Biochemist: The target is a META domain-containing protein from an unclassified Gilvimarinus, and this sequence may be just one domain of it: MYRGIVFLACFILASCQLMDSGSTSDAGHTEADLAVLIAGTWQLESVGGNTVNPDLQAHLAFNSPSKLAGNSGCNQFVGRYSIDGNVLQIADNLATTRKMCLPGIMQIEQRLLQALQGQWRVEVVNDQLVFIDEHGKPQLQARKVIE

The starting design is a 71-residue minibinder: DEEELELARDNIDEAIEIAEDFIEYFAPGAPYTITIEEVEEEDGRRKARIRIRLRPGRNGRPAFQVNRRRQ

Folding the sequences together gives this model.
């Protein structure tokens, strides 16, 4: 009874053919507009390397095609955005309320407002939104609010 | 409840749009009065800021008031 050598060759071929979907991310993602992917409300999870307490209910919302709004955990804000490819541009017209909160909350607000200016490479993977700087470092992370 | 927004820009038309965006998101359908003021920076260099005051209205007609410093 002779067995067992044929197993190796089948594994190698099967692995290569199962990776034919490797181009789906480019083709499928190119068809999906970033504006559609970021639309809606996103609960802030981290900003500037700081974890955000979910009880603050800090969030940002992208209301297509150009309106940005949200809450920093302390103050409300509104502004405008535009998208070019996978790059998000925040307009320099962001307006905020001016309430005073505890120092730790104000620190989160300051970091969020710093992230809500200029331009960012943006990625959406499943229900997570990430702003990525020019060095590839994430500077903001948020999770889609599912009602 | 009065809300006050600060915008570091000197464009009145843009300030009106931003104020309307604020009301649309945070108080949709509520009557409001919008007052827009230009303010001068303290350091003496003219960098106009726009302060936006949003007051709850009641009588069904929105009112706009623009206060600006002329120079």
């Amino acid at each position: 009874m002779y067995r067992g050598i044929v197993f190796l060759a089948c594994f190698i071929l099967a692995s290569c053919q199962l990776m034919d979907s490797g181009s789906t991310s480019d083709a499928g993602h190119t068809e999906a507009d970033l504006a559609v992917l970021i639309a809606g409300t996103w609960q802030l999870e981290s900003v500037g390397g700081n974890t955000v307490n979910p009880d603050l209910q800090a969030h940002l919302a992208f209301n297509s095609p150009s309106k940005l709004a949200g809450n920093s955990g302390c103050n409300q804000f509104v502004g405008r955005y535009s998208i070019d490819g996978n790059v998000l541009q925040i307009a320099d017209n962001l307006a905020t309320t001016r309430k005073m909160c505890l120092p730790g909350i104000m620190q989160i607000e300051q970091r969020l407002l710093q992230a809500l200016q200029g331009q960012w490479r943006v990625e959406v993977v499943n229900d997570q939104l990430v702003f990525i700087d020019e060095h590839g470092k994430p500077q903001l992370q948020a999770r889609k609010v599912i009602e | 409840d009065e809300e006050e927004l600060e915008l570091a820009r000197d464009n009145i038309d843009e300030a009106i749009e931003i104020a309307e965006d604020f009301i649309e998101y945070f108080a949709p359908g509520a009557p409001y009065t919008i007052t827009i003021e230009e303010v001068e920076e303290e350091d003496g260099r003219r960098k106009a800021r726009i302060r936006i005051r949003l007051r709850p209205g009641r009588n069904g007609r929105p009112a706009f008031q623009v206060n600006r410093r002329r120079q």

Where does it sit?

Structural biologist: On a face of target strands, including His59, Lys67 and Gln76 to Arg80, and along the loop from Asp92 to Lys99. The binder's first helix covers the strands, and its first strand follows the loop. Nothing here has been measured: the structures and all effects on binding are a model's predictions.

Biochemist: What does Phe26Met do in the binder's helix?

Structural biologist: It is strongly disfavored by the calculation. Phe26 rests against the target's Gly70 and Gln76, whereas the mutant has no reliable placement on the target. Glycine has no side chain, so it probably leaves a flat patch that suits a ring better than flexible methionine.

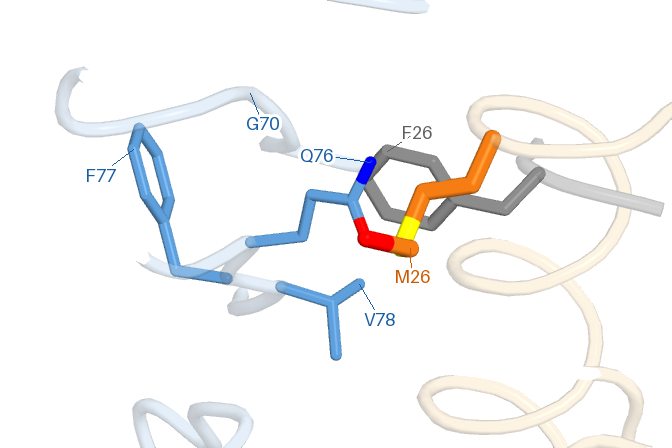
Phe26Met near the target's Gly70, Gln76 and Val78, with the old side chain gray, the new one orange and target residues blue. Dashes in these pictures mark polar contacts in a single prediction; the text goes by what most predictions agree on, which may be fewer bonds.

Biochemist: And Arg9Ala, on the first strand?

Structural biologist: That is a predicted gain, and the mutant becomes the working design. Arg9 forms a salt bridge with the target's Asp92, while alanine makes no lasting contact, so the contacts don't explain it. Possibly an exposed ion pair does not repay the cost of holding a long side chain still.

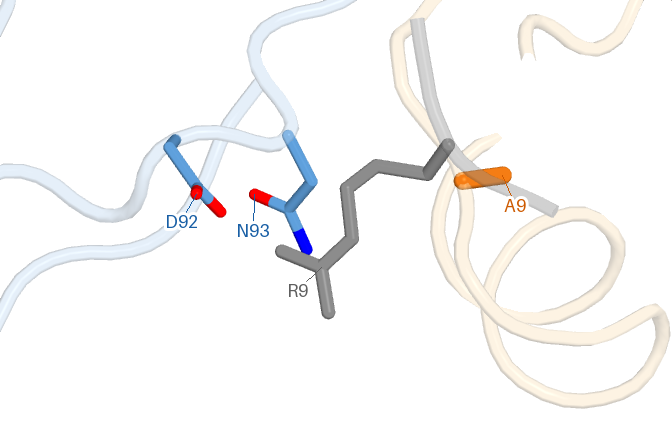
Arg9Ala beside the target's Asp92 and Asn93.

Biochemist: How does Glu3Asp fare on that background?

Structural biologist: The modelled interaction gets weaker. Glu3 grazes the target's Thr97, and aspartate, one methylene shorter, has no steady partner. Reach may matter, but so faint a contact is a thin explanation.

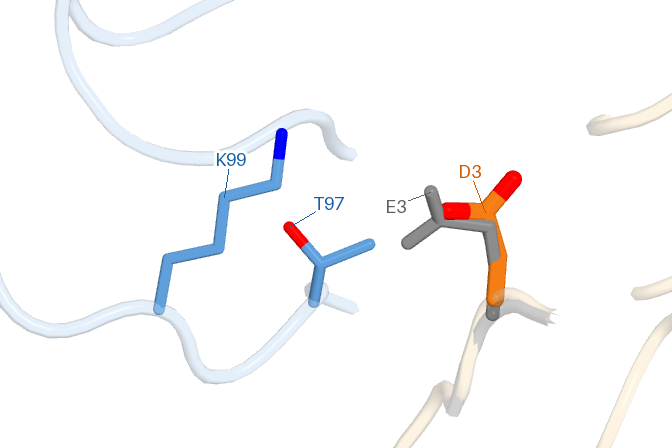
Glu3Asp with the target's Thr97 and Lys99.

Biochemist: What about Ile23Val in the helix?

Structural biologist: It is predicted to be deleterious. Neither side chain has a persistent target contact, so the interface offers no direct reason. The missing methyl group might affect the binder's own packing.

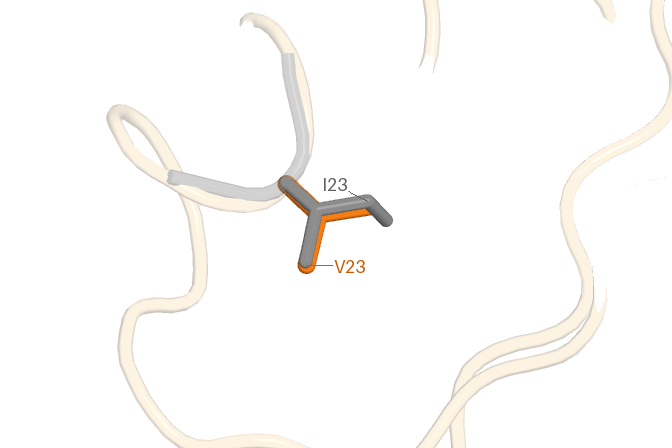
Ile23Val, with no target residue near enough to draw.

Biochemist: Suppose the third strand takes Arg49Asp.

Structural biologist: The result is a predicted loss. The binder's Arg49 lies near the target's Arg98, positive beside positive, and aspartate turns that into a salt bridge. Meanwhile, the binder's Glu14 stops packing against the target's Asn93. Better charge pairing at one spot need not improve the whole complex.

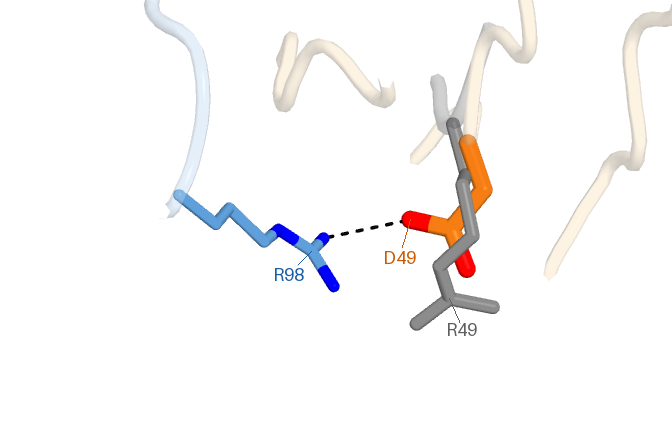
Arg49Asp next to the target's Arg98.

Biochemist: What happens with Tyr25Phe, back in the helix?

Structural biologist: It is predicted to destabilize the complex severely. Tyr25 lies over the target's Ala61 and Ala69 and hydrogen-bonds to His59. Phenylalanine keeps both alanine contacts and adds Asn63, and the binder's Phe26 now reaches the target's Val78, but the hydrogen bond is gone. Since only the hydroxyl is removed, I infer that its bond to His59 is an important anchor.

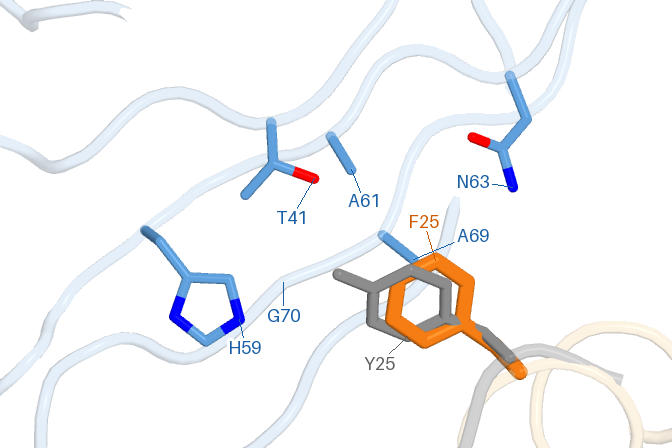
Tyr25Phe among the target's His59, Ala61, Asn63 and Ala69.

Biochemist: And Glu6Phe on the first strand?

Structural biologist: The calculation disfavors it. Glu6 makes a backbone-to-backbone hydrogen bond with the target's Thr96, and both packs and forms a salt bridge with Arg98. Phenylalanine retains the backbone bond and packing but cannot pair charges; the binder's Arg49 also no longer sits close to Arg98. A large nonpolar ring may suit this polar spot poorly, so the lost charge need not be the cause.

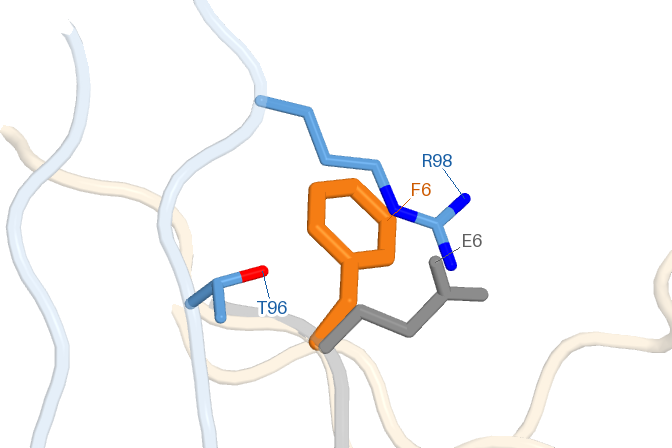
Glu6Phe alongside the target's Thr96 and Arg98.

Biochemist: What does Phe26Leu give?

Structural biologist: A large predicted loss. As with methionine, the model cannot place the binder with confidence, so nothing can be said to replace the ring's packing on the target's Gly70 and Gln76. Both substitutes are hydrophobic, which suggests that this position needs the breadth and flatness of an aromatic ring.

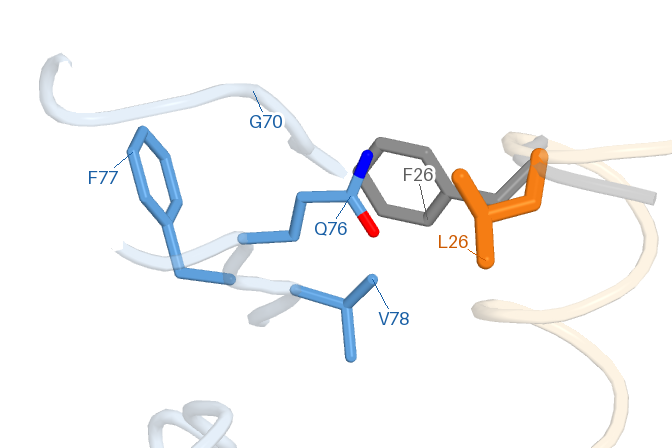
Phe26Leu near the target's Gly70, Gln76 and Val78.

Biochemist: How about Glu3Asp, Glu4Ile and Gln65Glu together?

Structural biologist: This mutant is predicted to be deleterious. Position 3 again loses its light touch on the target's Thr97. Isoleucine at 4 skims Thr96, Thr97 and Arg98 just as glutamate does, and loop position 65 has no stable target contact either way. Glu3Asp is disfavored alone and may contribute, but the other changes cannot be judged separately here.

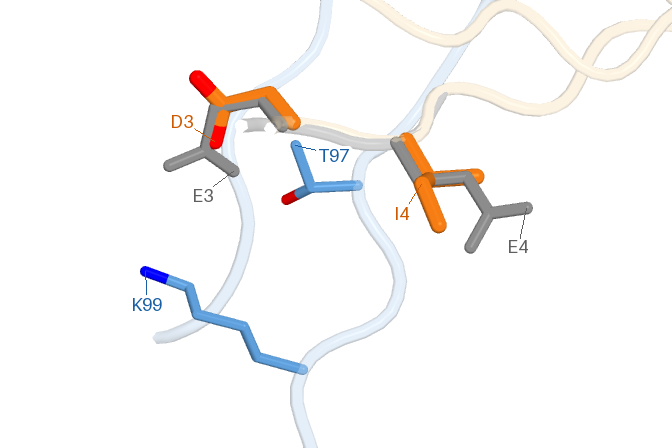
Glu4Ile and Glu3Asp with the target's Thr97 and Lys99.

Biochemist: And Arg49Gln, which puts an uncharged residue there?

Structural biologist: The modelled interaction weakens. Glutamine removes the like-charge pairing with the target's Arg98 and makes no steady contact of its own. As with aspartate, the binder's Glu14 loses its packing on the target's Asn93. Perhaps Arg49 helps maintain the binder's shape or position, outweighing any repulsion.

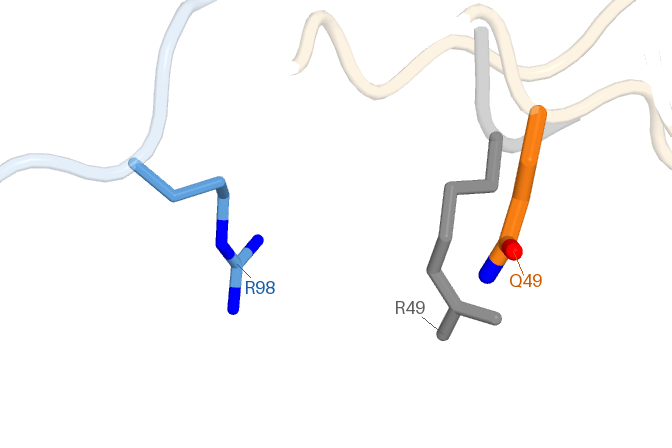
Arg49Gln next to the target's Arg98.

Biochemist: What comes of combining Glu6His, Leu7Val and Ile18Tyr?

Structural biologist: The combination is predicted to stabilize the complex, and it becomes the working design. In the helix, Ile18 by now packs only on the target's Asn93. Tyrosine spreads across Val78, Arg80, Asn93 and Ala95 and hydrogen-bonds to Asn93. Val7 keeps leucine's contact with Ala95 but gives up Asn93. His6 keeps the Thr96 backbone bond and Arg98 packing, without the salt bridge.

Elsewhere, the backbone of the binder's Ala8 bonds to Asn93, its Glu17 pairs with Arg80, and its Asp21 packs on Val78. Its Leu5 leaves Ala95, Glu14 stops packing on Asn93, and Arg49 is no longer near Arg98. Tyrosine spanning the target's strands and loop is a plausible source of the gain, perhaps given room by valine, but neither change is isolated.

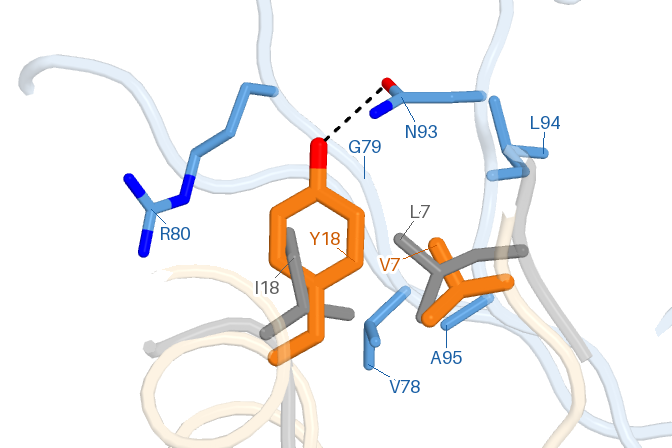
Ile18Tyr and Leu7Val with the target's Val78, Arg80, Asn93 and Ala95.

Biochemist: What about Arg46Ile on the third strand?

Structural biologist: It is favored by the calculation and joins the working design. Neither residue holds a target contact. The binder's Leu5 shifts from the target's Thr97 to Ala95, while Glu14 loses its hydrogen bond to Asn93 and Glu17 its salt bridge with Arg80. Those shifts don't obviously add up to a gain. Isoleucine, being beta-branched, may steady the binder's strand.

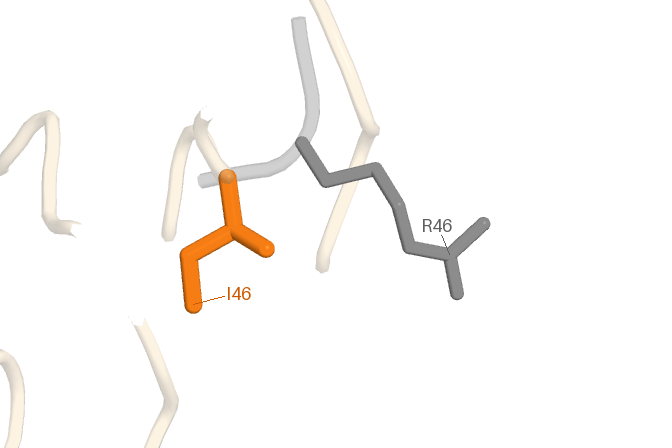
Arg46Ile, with the old binder laid onto the new pose and no target residue close enough to draw.

Biochemist: And Glu4Ile by itself?

Structural biologist: It is predicted to be neutral, so Glu4 stays. Either side chain only brushes the target's Thr96, Thr97 and Arg98, probably too lightly for its chemistry to matter.

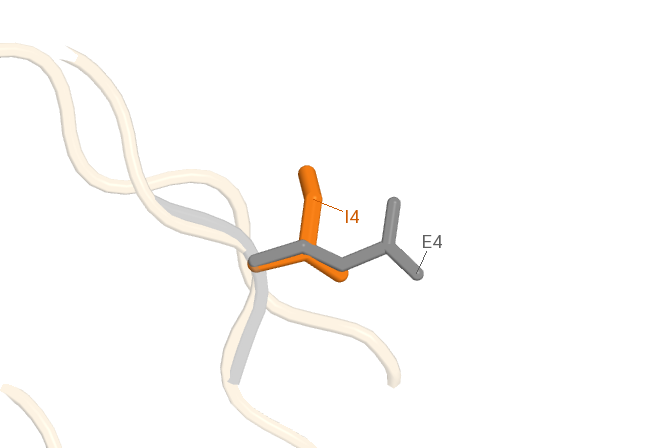
Glu4Ile, with no target residue within drawing range.

Biochemist: What if Glu3Asp and Glu4Ile come with Arg53Leu?

Structural biologist: The modelled interaction is essentially unchanged, and the working design stands. Glu3 now has a salt bridge with the target's Lys99, which aspartate trades for a faint touch on Gln76. Position 4 remains peripheral, and third-strand position 53 has no regular target partner before or after. The earlier cost of Glu3Asp may depend on the background, or be offset here.

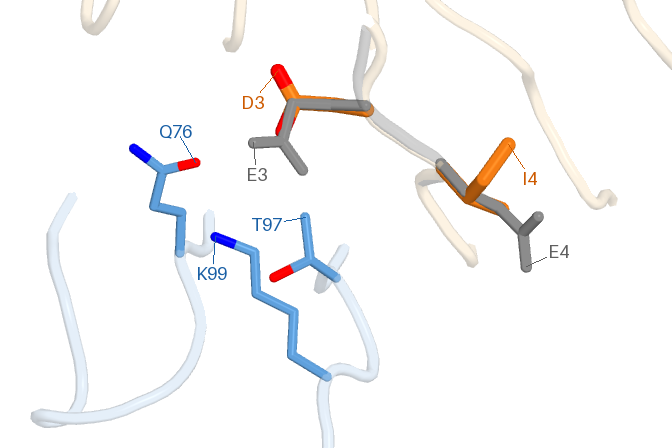
Glu4Ile and Glu3Asp with the target's Gln76, Thr97 and Lys99.

Biochemist: How does His6Glu, restoring the original residue, turn out?

Structural biologist: It is predicted to be neutral, and His6 is kept. Glutamate regains the salt bridge with the target's Arg98 and preserves the packing there and the Thr96 backbone bond. The binder's Leu5 moves from Ala95 and Thr96 to Thr97, the backbone of its Ala8 bonds to Leu94 instead of Asn93, and its Asp10 bonds to Asn93. The salt bridge thus seems dispensable, and the earlier joint gain more likely comes from Val7, Tyr18 or both.

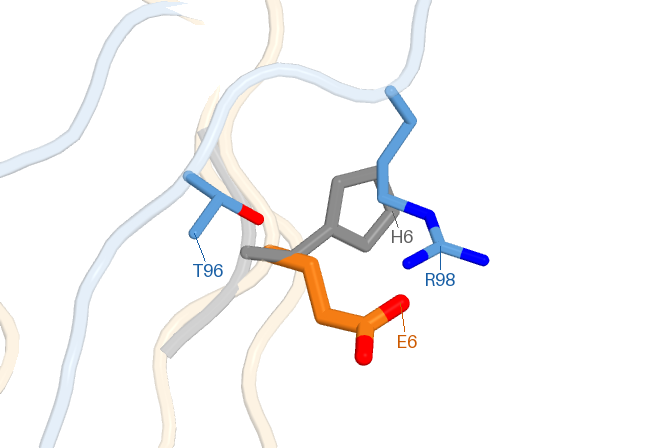
His6Glu alongside the target's Thr96 and Arg98.

Biochemist: And Asp43Asn, in a binder loop?

Structural biologist: There is no appreciable predicted gain or loss, so Asp43 remains. Neither residue engages the target consistently, which fits a charge that matters little to the interface.

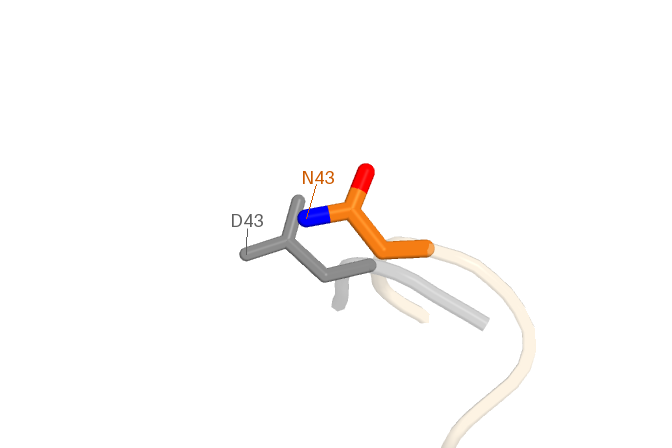
Asp43Asn, with no target residue close enough to be shown.

Biochemist: What do Phe22Tyr, Ala48Lys and Arg70Leu do together?

Structural biologist: They are heavily disfavored by the calculation. In the helix, Phe22 packs against the target's Gln76, Val78 and Thr97; tyrosine keeps these contacts and adds a hydrogen bond to Gln76. Strand position 48 and loop position 70 lack steady target contacts in both forms. The binder's Arg45 loses its salt bridge with the target's Asp92, Leu5 moves from Ala95 to Thr97, and Val7 and Glu14 pick up Asn93. The hydroxyl could be awkward to bury, or lysine could disturb the binder's fold, but no single change can be blamed.

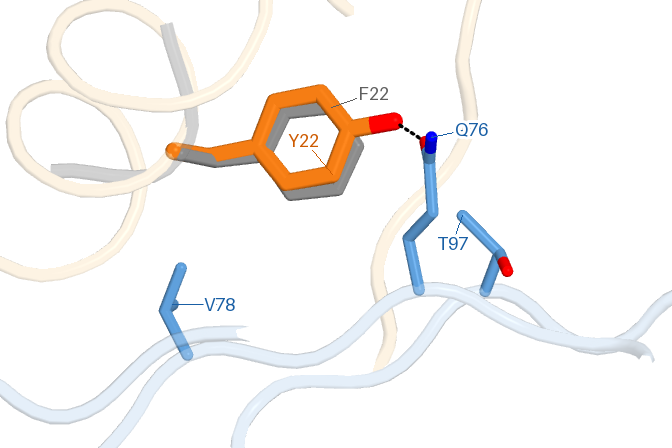
Phe22Tyr against the target's Gln76, Val78 and Thr97.

Biochemist: Which design comes out best overall?

Structural biologist: The one carrying Glu6His, Leu7Val, Arg9Ala, Ile18Tyr and Arg46Ile. It shows a large predicted gain over the start, with a confidently modelled interface. Its sequence is: DEEELHVAADNIDEAIEYAEDFIEYFAPGAPYTITIEEVEEEDGRIKARIRIRLRPGRNGRPAFQVNRRRQ

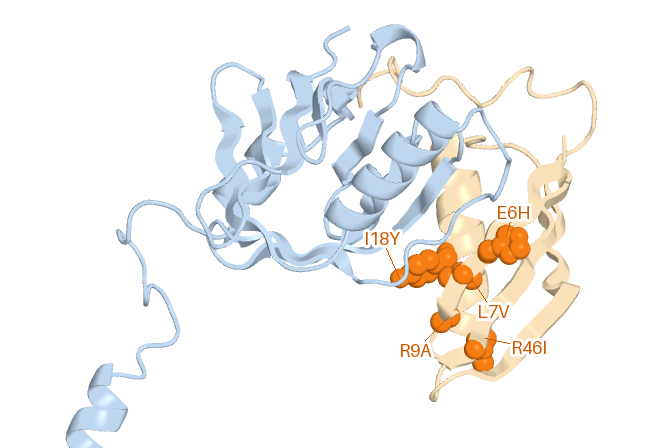
The whole final complex, with the target pale blue, the binder pale orange and side chains that differ from the start as orange spheres.

Biochemist: So what does this target want from a binder?

Structural biologist: The predictions favor a helix presenting aromatic rings to the target's strands. The clearest needs are phenylalanine at binder position 26, over Gly70 and Gln76, and tyrosine at 25, with its hydroxyl on His59. The best design also has Phe22 on Val78 and Tyr18 reaching Asn93, though neither is varied alone. Its Asp21 and Glu24 meet the target's Lys67, and Asp21 also meets Arg80.

Along the target's loop, the favored design uses a strand with backbone bonds from position 6 to Thr96 and from 8 to Asn93, while Leu5 and Val7 pack on Ala95. Histidine or glutamate serves at 6, and alanine is preferred to arginine at 9. Isoleucine is favored at 23 and 46, without steady target contact.

The calculations argue against methionine or leucine at 26, phenylalanine at 25 or 6, and aspartate or glutamine in place of Arg49. They also caution against chasing salt bridges, since neither added pairing with the target's Arg98 brings a predicted gain.